# Nanobody mutations at the surface of a PTS EIIB subunit

The target was the EIIB subunit of a PTS transporter from Bacillales, part of the bacterial system that couples sugar uptake to phosphorylation. The site consisted mainly of loops and strands, with a helix at one edge. The binder was a 120-residue nanobody, numbered sequentially rather than by an antibody scheme. All structures and binding effects described here came from computation, not experiment.

Target sequence: KKGGTASSEQPKSTVNEYDDKAAYYLKGLGSKENIKDVTNCTTRLRLTVNDESKVQDSSYFTHNQMAHGLVKSGKSVQVVVGMSVSQVREAFEHLVYEEER

Starting nanobody: EVQLVESGGGLVQPGGSLRLSCAASGFTISNYLMAWFRQAPGKEREFVAESLSKDSIRYGASVVGRFTMSRDDSKNTVYLQMNSLRAEDTAVYYCAAVYISDDDDGPIYWGQGTLVTVSS

Backbone model:
Amino acid sequence: KKGGTASSEQPKSTVNEYDDKAAYYLKGLGSKENIKDVTNCTTRLRLTVNDESKVQDSSYFTHNQMAHGLVKSGKSVQVVVGMSVSQVREAFEHLVYEEER
Amino acid sequence: EVQLVESGGGLVQPGGSLRLSCAASGFTISNYLMAWFRQAPGKEREFVAESLSKDSIRYGASVVGRFTMSRDDSKNTVYLQMNSLRAEDTAVYYCAAVYISDDDDGPIYWGQGTLVTVSS
Repeated sequence: KKGGTASSEQPKSTVNEYDDKAAYYLKGLGSKENIKDVTNCTTRLRLTVNDESKVQDSSYFTHNQMAHGLVKSGKSVQVVVGMSVSQVREAFEHLVYEEER
Repeated sequence: EVQLVESGGGLVQPGGSLRLSCAASGFTISNYLMAWFRQAPGKEREFVAESLSKDSIRYGASVVGRFTMSRDDSKNTVYLQMNSLRAEDTAVYYCAAVYISDDDDGPIYWGQGTLVTVSS
């Protein structure tokens, strides 16, 4: 007998929520080789990328409420994360600059 | 003067509900990212919820499904409806606001906080 309604929305561990967002953003930004610099302000990751053509459209970043938006001007990219941006940046920097855990 | 004033905190039993309010003065919330954070004694401040608009609302993983944030721009107020409360929800809840522009963020404003205690 098939359950039929297995939820595809099974939440990931709460410990990983910033890791999940960071990984999703990094994929949309062209992977770690495309990241030249990252900082943040109050709500935004601020990035410089090497190749702007590898950066996905705003709709990728807002999908499933992953971000509030994307602002792109040439190689300068901002992901509007929200008030949890510091925690997301920490996870993001680990993916880009440090060994994985 | 910019002010955020939270209200609605109190003592509640596990499984109960509370509705928090945050009234803003000195600015209009329509162009602001409005947020709720909480801080339990001895712990880091934790993101709870945020709203850029009625259509852009995000929740922390620990509260999703139980808390609902809303905003009423005509009353310059945001709300946090907290259902199915648990002991670990005990904290001081803070309202926050950040002006969002095309180019940059403004400064962050914090309220004074309202205490929520969930105890049997």

In the starting model, the nanobody's CDR3 loop ran along target Cys41 to Arg46, making backbone hydrogen bonds and pairing aspartates with Arg44 and Arg46. CDR2 lay against target His68, while hydrophobic residues from CDR1, CDR3 and the framework gathered around target Met83. Each candidate was made by mutating the best nanobody so far, the incumbent, and was compared with it.

## The CDR loops and the Met83 patch

The mutation S56Q in CDR2 left predicted binding essentially unchanged. Ser56 had formed a hydrogen bond with target His68, whereas the longer glutamine only grazed target Gln65. Elsewhere, binder Ile100 came to rest against target Val80. The serine's bond was either dispensable or compensated for, and the starting nanobody remained the incumbent.

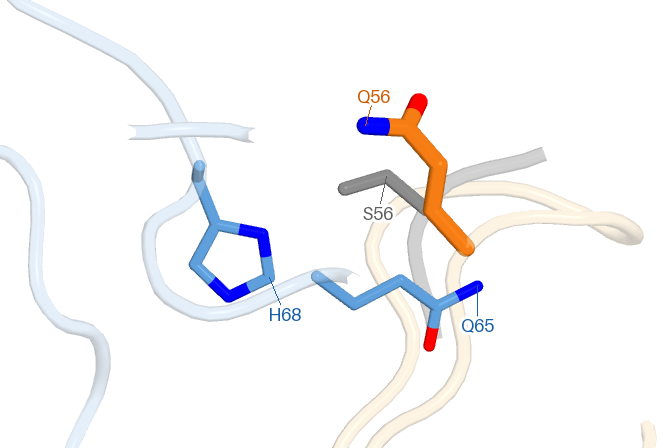
S56Q near target Gln65 and His68, with the old side chain in gray, the new one in orange and target residues in blue. These views use one predicted model apiece and draw its polar contacts as dashes; the text goes by what most predictions agree on, which may be fewer bonds.

With D102I in CDR3, predicted binding was about the same. Aspartate and isoleucine both bonded to target Arg44 through the binder's backbone, which probably explained why a hydrophobic side chain could replace an acidic one. The mutation was not kept.

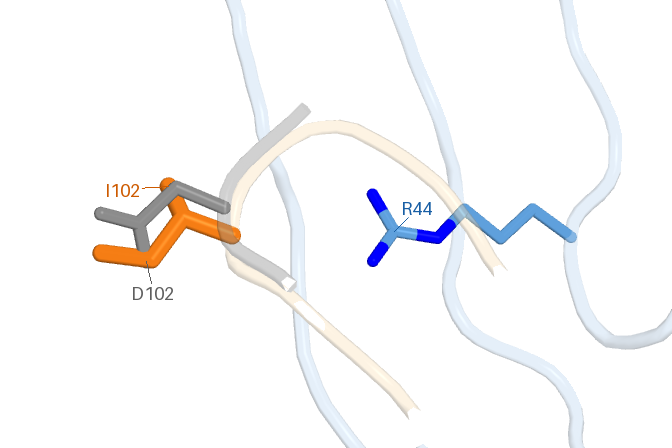
D102I beside target Arg44.

A96W, at the base of CDR3, reduced predicted binding. Ala96 had only brushed target Met83, and the tryptophan candidate could not be placed on the target with confidence. The large indole may have lacked room, but there were no reliable contacts to confirm this. Alanine was retained.

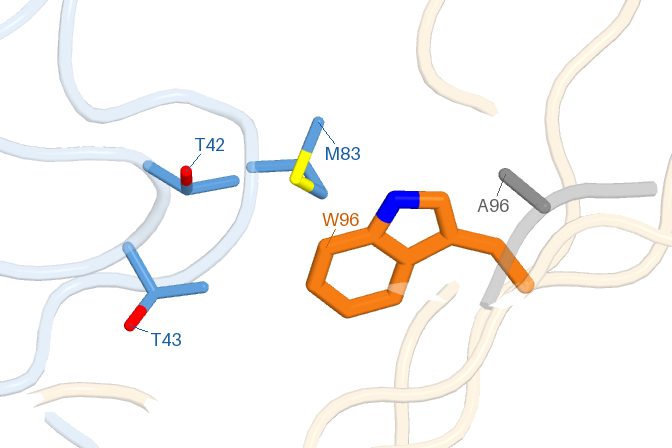
A96W with target Thr42, Thr43 and Met83.

S56L made no appreciable difference to predicted binding. Leucine could not reproduce the serine's hydrogen bond and made only marginal contact with target His68. Binder Ala96 gained packing against target Met83, while binder Ile108 lost it and binder Phe47 left target Ser84. The serine's bond again appeared nonessential, and the incumbent stood.

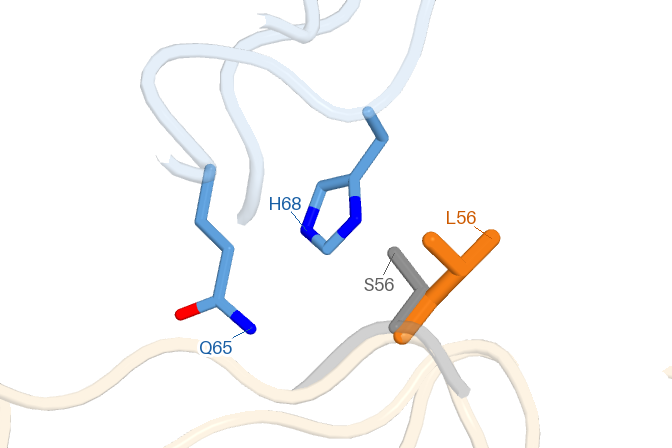
S56L near target Gln65 and His68.

Predicted binding was improved by S101G in CDR3. Glycine kept the backbone hydrogen bond that serine had made to target Arg44, and binder Phe47 lost its packing on target Ser84, so the contacts did not explain the gain. Glycine can adopt backbone angles unfavorable to other residues and may have eased the loop's fit. This candidate became the incumbent.

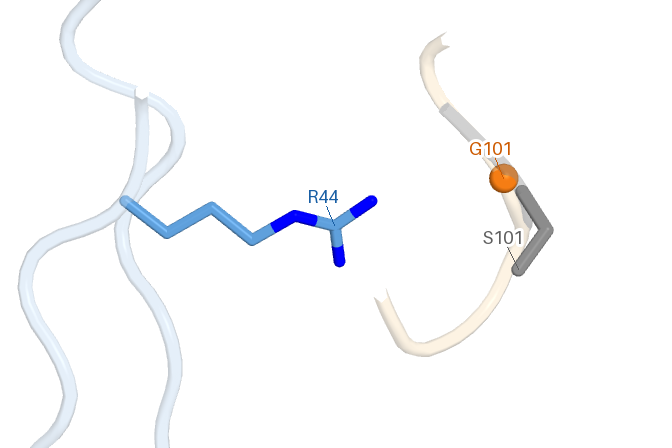
S101G beside target Arg44.

The next candidate combined L52Y in CDR2 with D102E in CDR3, and its predicted binding was improved. Leu52 had packed against target His68, whereas the broader tyrosine ring reached both His68 and Val80. Glu102 preserved the backbone bond to target Arg44, and binder Gly106 gained a backbone hydrogen bond to target Thr42. The extra packing was a plausible cause, although this comparison could not separate the mutations. Both were carried forward.

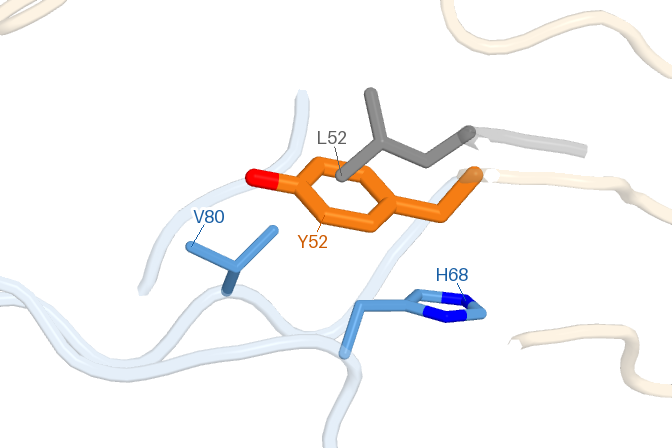
L52Y with target His68 and Val80.

## CDR3 along Thr43, Arg44 and Arg46

I100F greatly reduced predicted binding. In the incumbent, Ile100 made only slight contact with target Thr43 and Arg44, and phenylalanine did the same. The contacts therefore offered no explanation, although an aromatic ring in place of a β-branched side chain may have disturbed the shape of the loop. Isoleucine stayed.

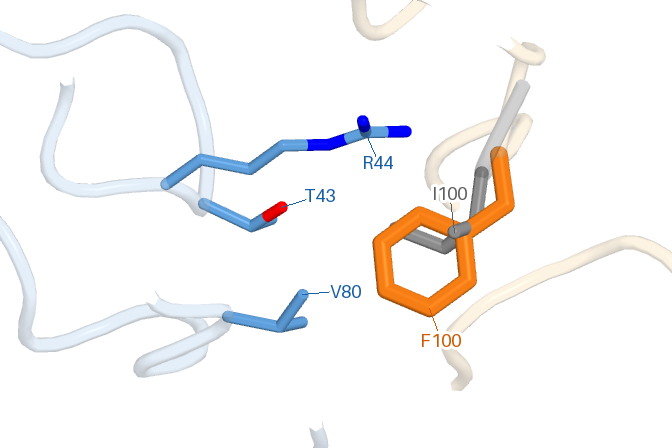
I100F near target Thr43, Arg44 and Val80.

After D104E, predicted binding was little changed. Asp104 had made a salt bridge with target Arg46 and a backbone hydrogen bond to target Arg44. Glutamate, longer by one methylene, barely reached either. These interactions seemed to contribute little, perhaps because neighboring binder residues held the same arginines. The mutation was not adopted.

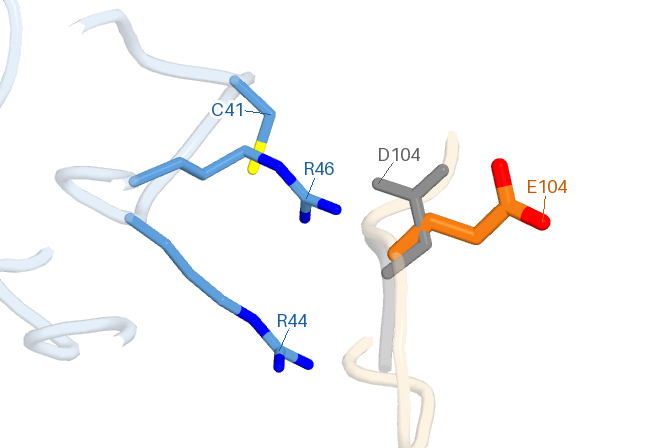
D104E with target Cys41, Arg44 and Arg46.

## CDR2 beside Gln65 and His68

R58Y reduced predicted binding. In the incumbent, Arg58 formed a salt bridge with target Glu17 and a hydrogen bond to target Ser84, though it also lay near the like charge of target Lys21. Tyrosine merely skimmed target Lys21, Gln65 and His68. Packing was also lost between binder Phe47 and target Met83, and between binder Val98 and target Thr43. Giving up polar contacts without forming replacements was a likely cause, and the candidate was discarded.

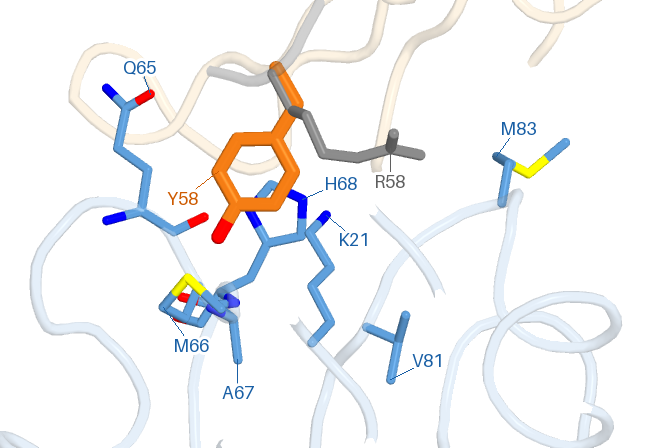
R58Y among target residues including Lys21, Gln65 and His68.

For S56H, predicted binding was sharply reduced. Histidine exchanged the serine's hydrogen bond for packing against target Gln65 and His68. Binder Leu33 and Ala35 gained contacts, but binder Tyr52 lost target Val80, Phe47 lost target Met83 and Asp105 lost target Cys41. Glutamine and leucine had given up the same hydrogen bond without penalty in the starting nanobody, so the wider rearrangement, possibly forced by the rigid ring, was the likelier cause. Ser56 was retained.

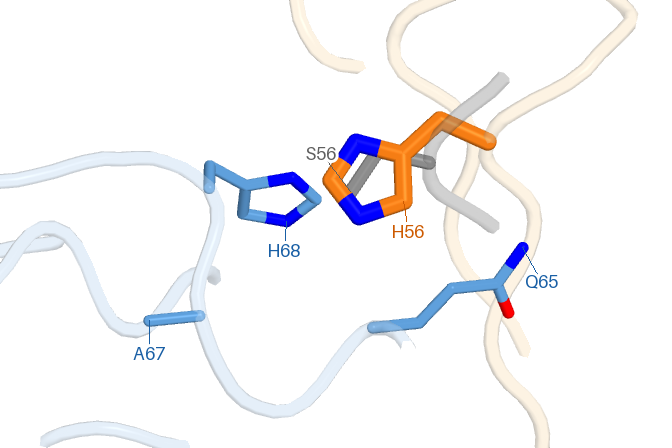
S56H with target Gln65, Ala67 and His68.

R58V also reduced predicted binding. Valine packed against target His68 but could not replace the arginine's bonds to target Glu17 and Ser84. Binder Ile57 gained a backbone bond to target Gln65, and binder Ala96 and Trp110 reached target Met83, while binder Phe47, Val98 and Asp105 each lost packing. A purely nonpolar side chain appeared insufficient here, and the incumbent was unchanged.

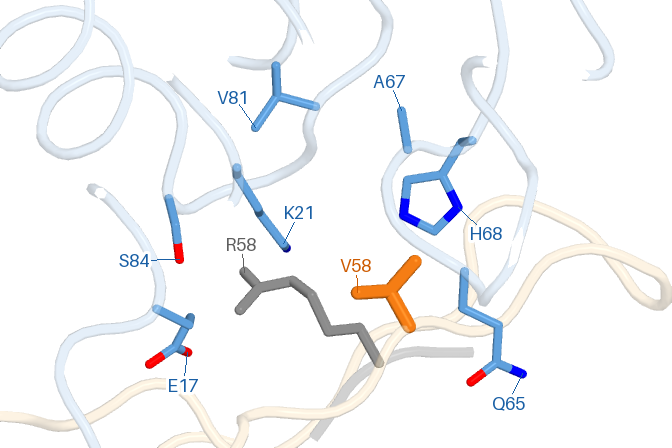
R58V with target residues including Glu17, Lys21, Gln65 and His68.

When R58K was paired with D103E in CDR3, predicted binding was reduced. Lysine packed on target Gln65 and His68 and bonded to the backbone of target Gln65 and Met66. However, it remained close to the positive charge of target Lys21 without the offsetting salt bridge to Glu17. Glu103 kept the backbone bond to target Arg46 and added one to target Gln78. Uncompensated repulsion may have contributed, but neither mutation was tested alone, and neither was kept.

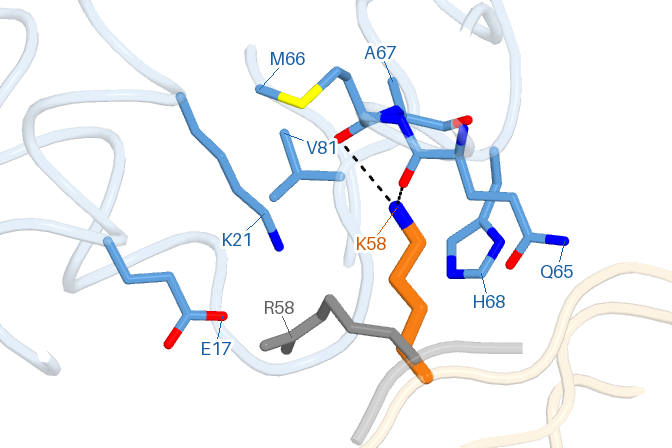
R58K with target residues including Lys21, Gln65, Met66 and His68.

R58H improved predicted binding. Histidine gave up the arginine's bonds to target Glu17 and Ser84, and binder Phe47 lost its packing on target Met83. In exchange, the ring packed against target Gln65, Ala67 and His68, forming hydrogen bonds with His68 and the backbone of Gln65. Being largely uncharged at neutral pH, it also avoided repulsion from target Lys21. Of the residues tried here, only histidine combined close packing, hydrogen bonding and no like-charge contact, which may have accounted for the gain. This candidate became the incumbent.

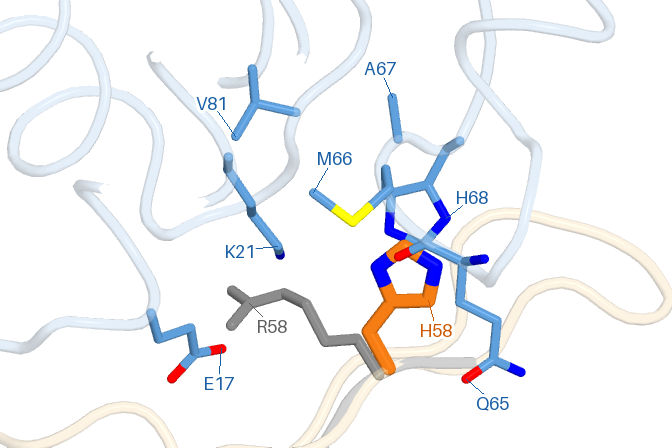
R58H with target residues including Lys21, Gln65, Ala67 and His68.

## CDR3 and CDR2 around Arg44 and Val80

Predicted binding held steady with D103Q. Asp103 had made a backbone hydrogen bond to target Arg46 and, in this incumbent, a hydrogen bond to target Gln78. Glutamine kept only the former, suggesting that the charge and the Gln78 contact mattered little. The mutation was not carried forward.

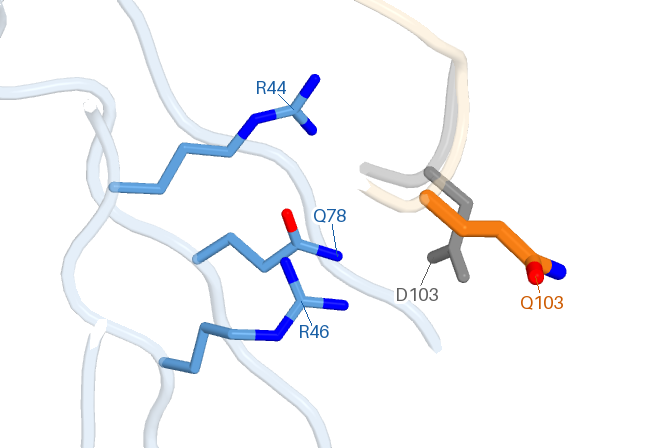
D103Q with target Arg44, Arg46 and Gln78.

Together, I100F and D104E caused a large reduction in predicted binding. Phe100 packed against target Arg44 and Val80, where isoleucine had made only light contact with Thr43 and Arg44. Glu104 exchanged the salt bridge with target Arg46 for a backbone bond to Arg44, and binder Leu33 gained packing on target Thr43. The single mutations on the previous incumbent pointed to phenylalanine as the probable cause, despite its added contacts. Both mutations were dropped.

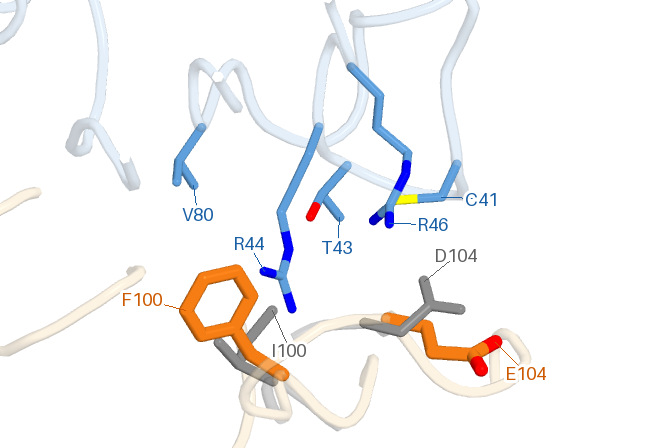
I100F and D104E with target residues including Arg44, Arg46 and Val80.

The reversion Y52L reduced predicted binding. Leucine still packed against target His68 but no longer reached target Val80. New packing by binder Leu33 on target His68 and Gly82, and by binder Ile100 on target Thr43, evidently did not compensate. By isolating position 52, this candidate supported a contribution from tyrosine to the earlier gain with L52Y and D102E. Tyr52 was retained.

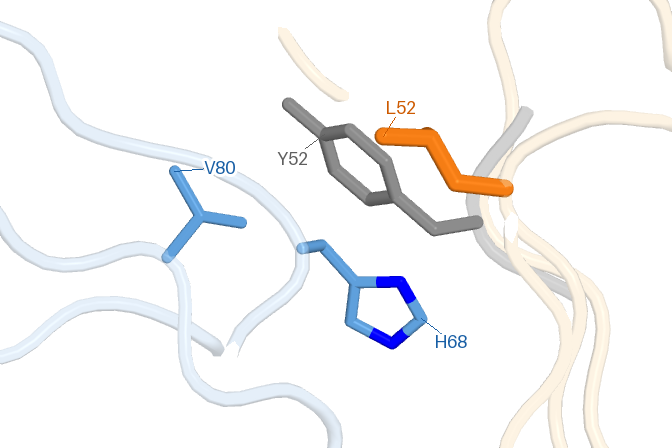
Y52L with target His68 and Val80.

Tested alone on the incumbent carrying His58, D104E left predicted binding essentially unchanged. The aspartate's salt bridge with target Arg46 disappeared, and glutamate only grazed target Arg44. The bridge thus seemed dispensable in both backgrounds, although aspartate stayed in place.

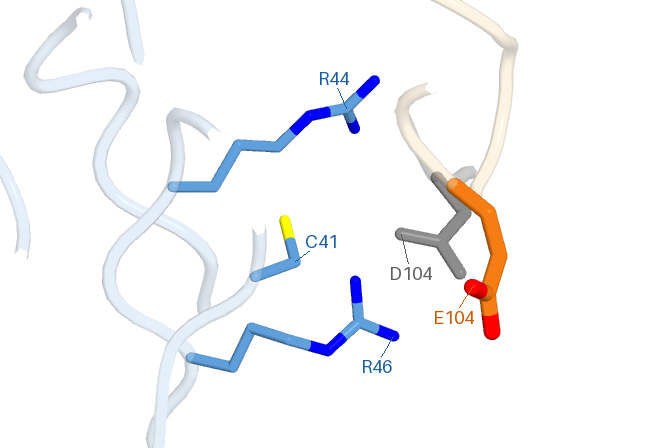
D104E with target Cys41, Arg44 and Arg46.

E102P had no clear effect on predicted binding. Glu102 had made a backbone hydrogen bond to target Arg44, whereas proline, which has no amide hydrogen to donate, scarcely touched it. Even this bond appeared expendable, and the incumbent was kept.

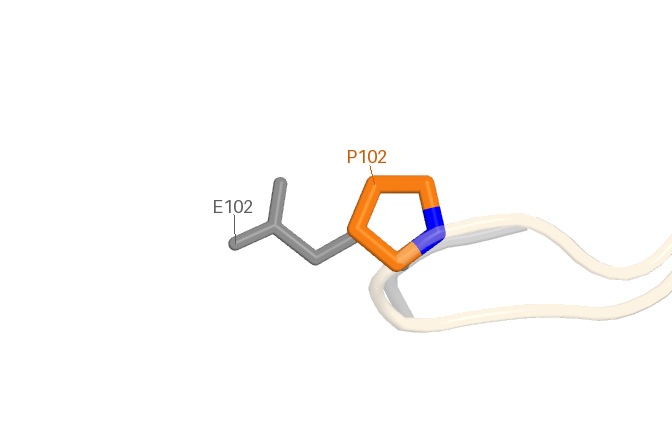
E102P, with the old binder laid onto the new pose and no target residue close enough to be drawn.

## The resulting interface

The best design overall was the R58H candidate, which carried L52Y, R58H, S101G and D102E. Its predicted binding was greatly improved over the starting nanobody, and its interface was modelled with confidence.

Final nanobody: EVQLVESGGGLVQPGGSLRLSCAASGFTISNYLMAWFRQAPGKEREFVAESYSKDSIHYGASVVGRFTMSRDDSKNTVYLQMNSLRAEDTAVYYCAAVYIGEDDDGPIYWGQGTLVTVSS

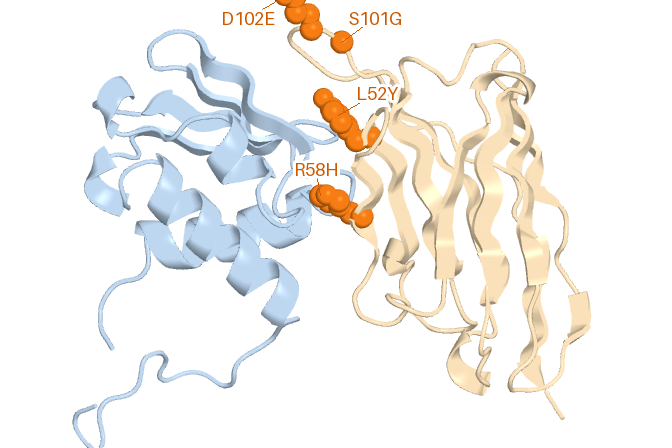
The whole final complex, with the target in pale blue, the binder in pale orange and side chains that differ from the start as orange spheres.

Around target His68, the predictions favored a tyrosine at binder position 52, broad enough to reach target Val80, and a compact, hydrogen-bonding histidine at 58. Binder Glu50 and Ser56 also bonded to His68, although the serine was replaceable by glutamine or leucine.

Along target Cys41 to Arg46, they favored glycine over serine at binder position 101, within a loop held largely by backbone hydrogen bonds. Binder positions 102 to 104 tolerated the single mutations tried. Binder Asp105 bonded to target Thr43 and formed a salt bridge with Arg44, while binder Leu33, Phe37, Val98 and Ile108 gave target Met83 hydrophobic cover. These residues and Glu50 were never mutated, so the case for their acidic or hydrophobic side chains rested on modelled contacts alone.

The predictions argued most strongly against phenylalanine at binder position 100 and histidine at 56. They also disfavored tryptophan at 96, tyrosine or valine at 58 and, less certainly, an uncompensated positive charge near target Lys21.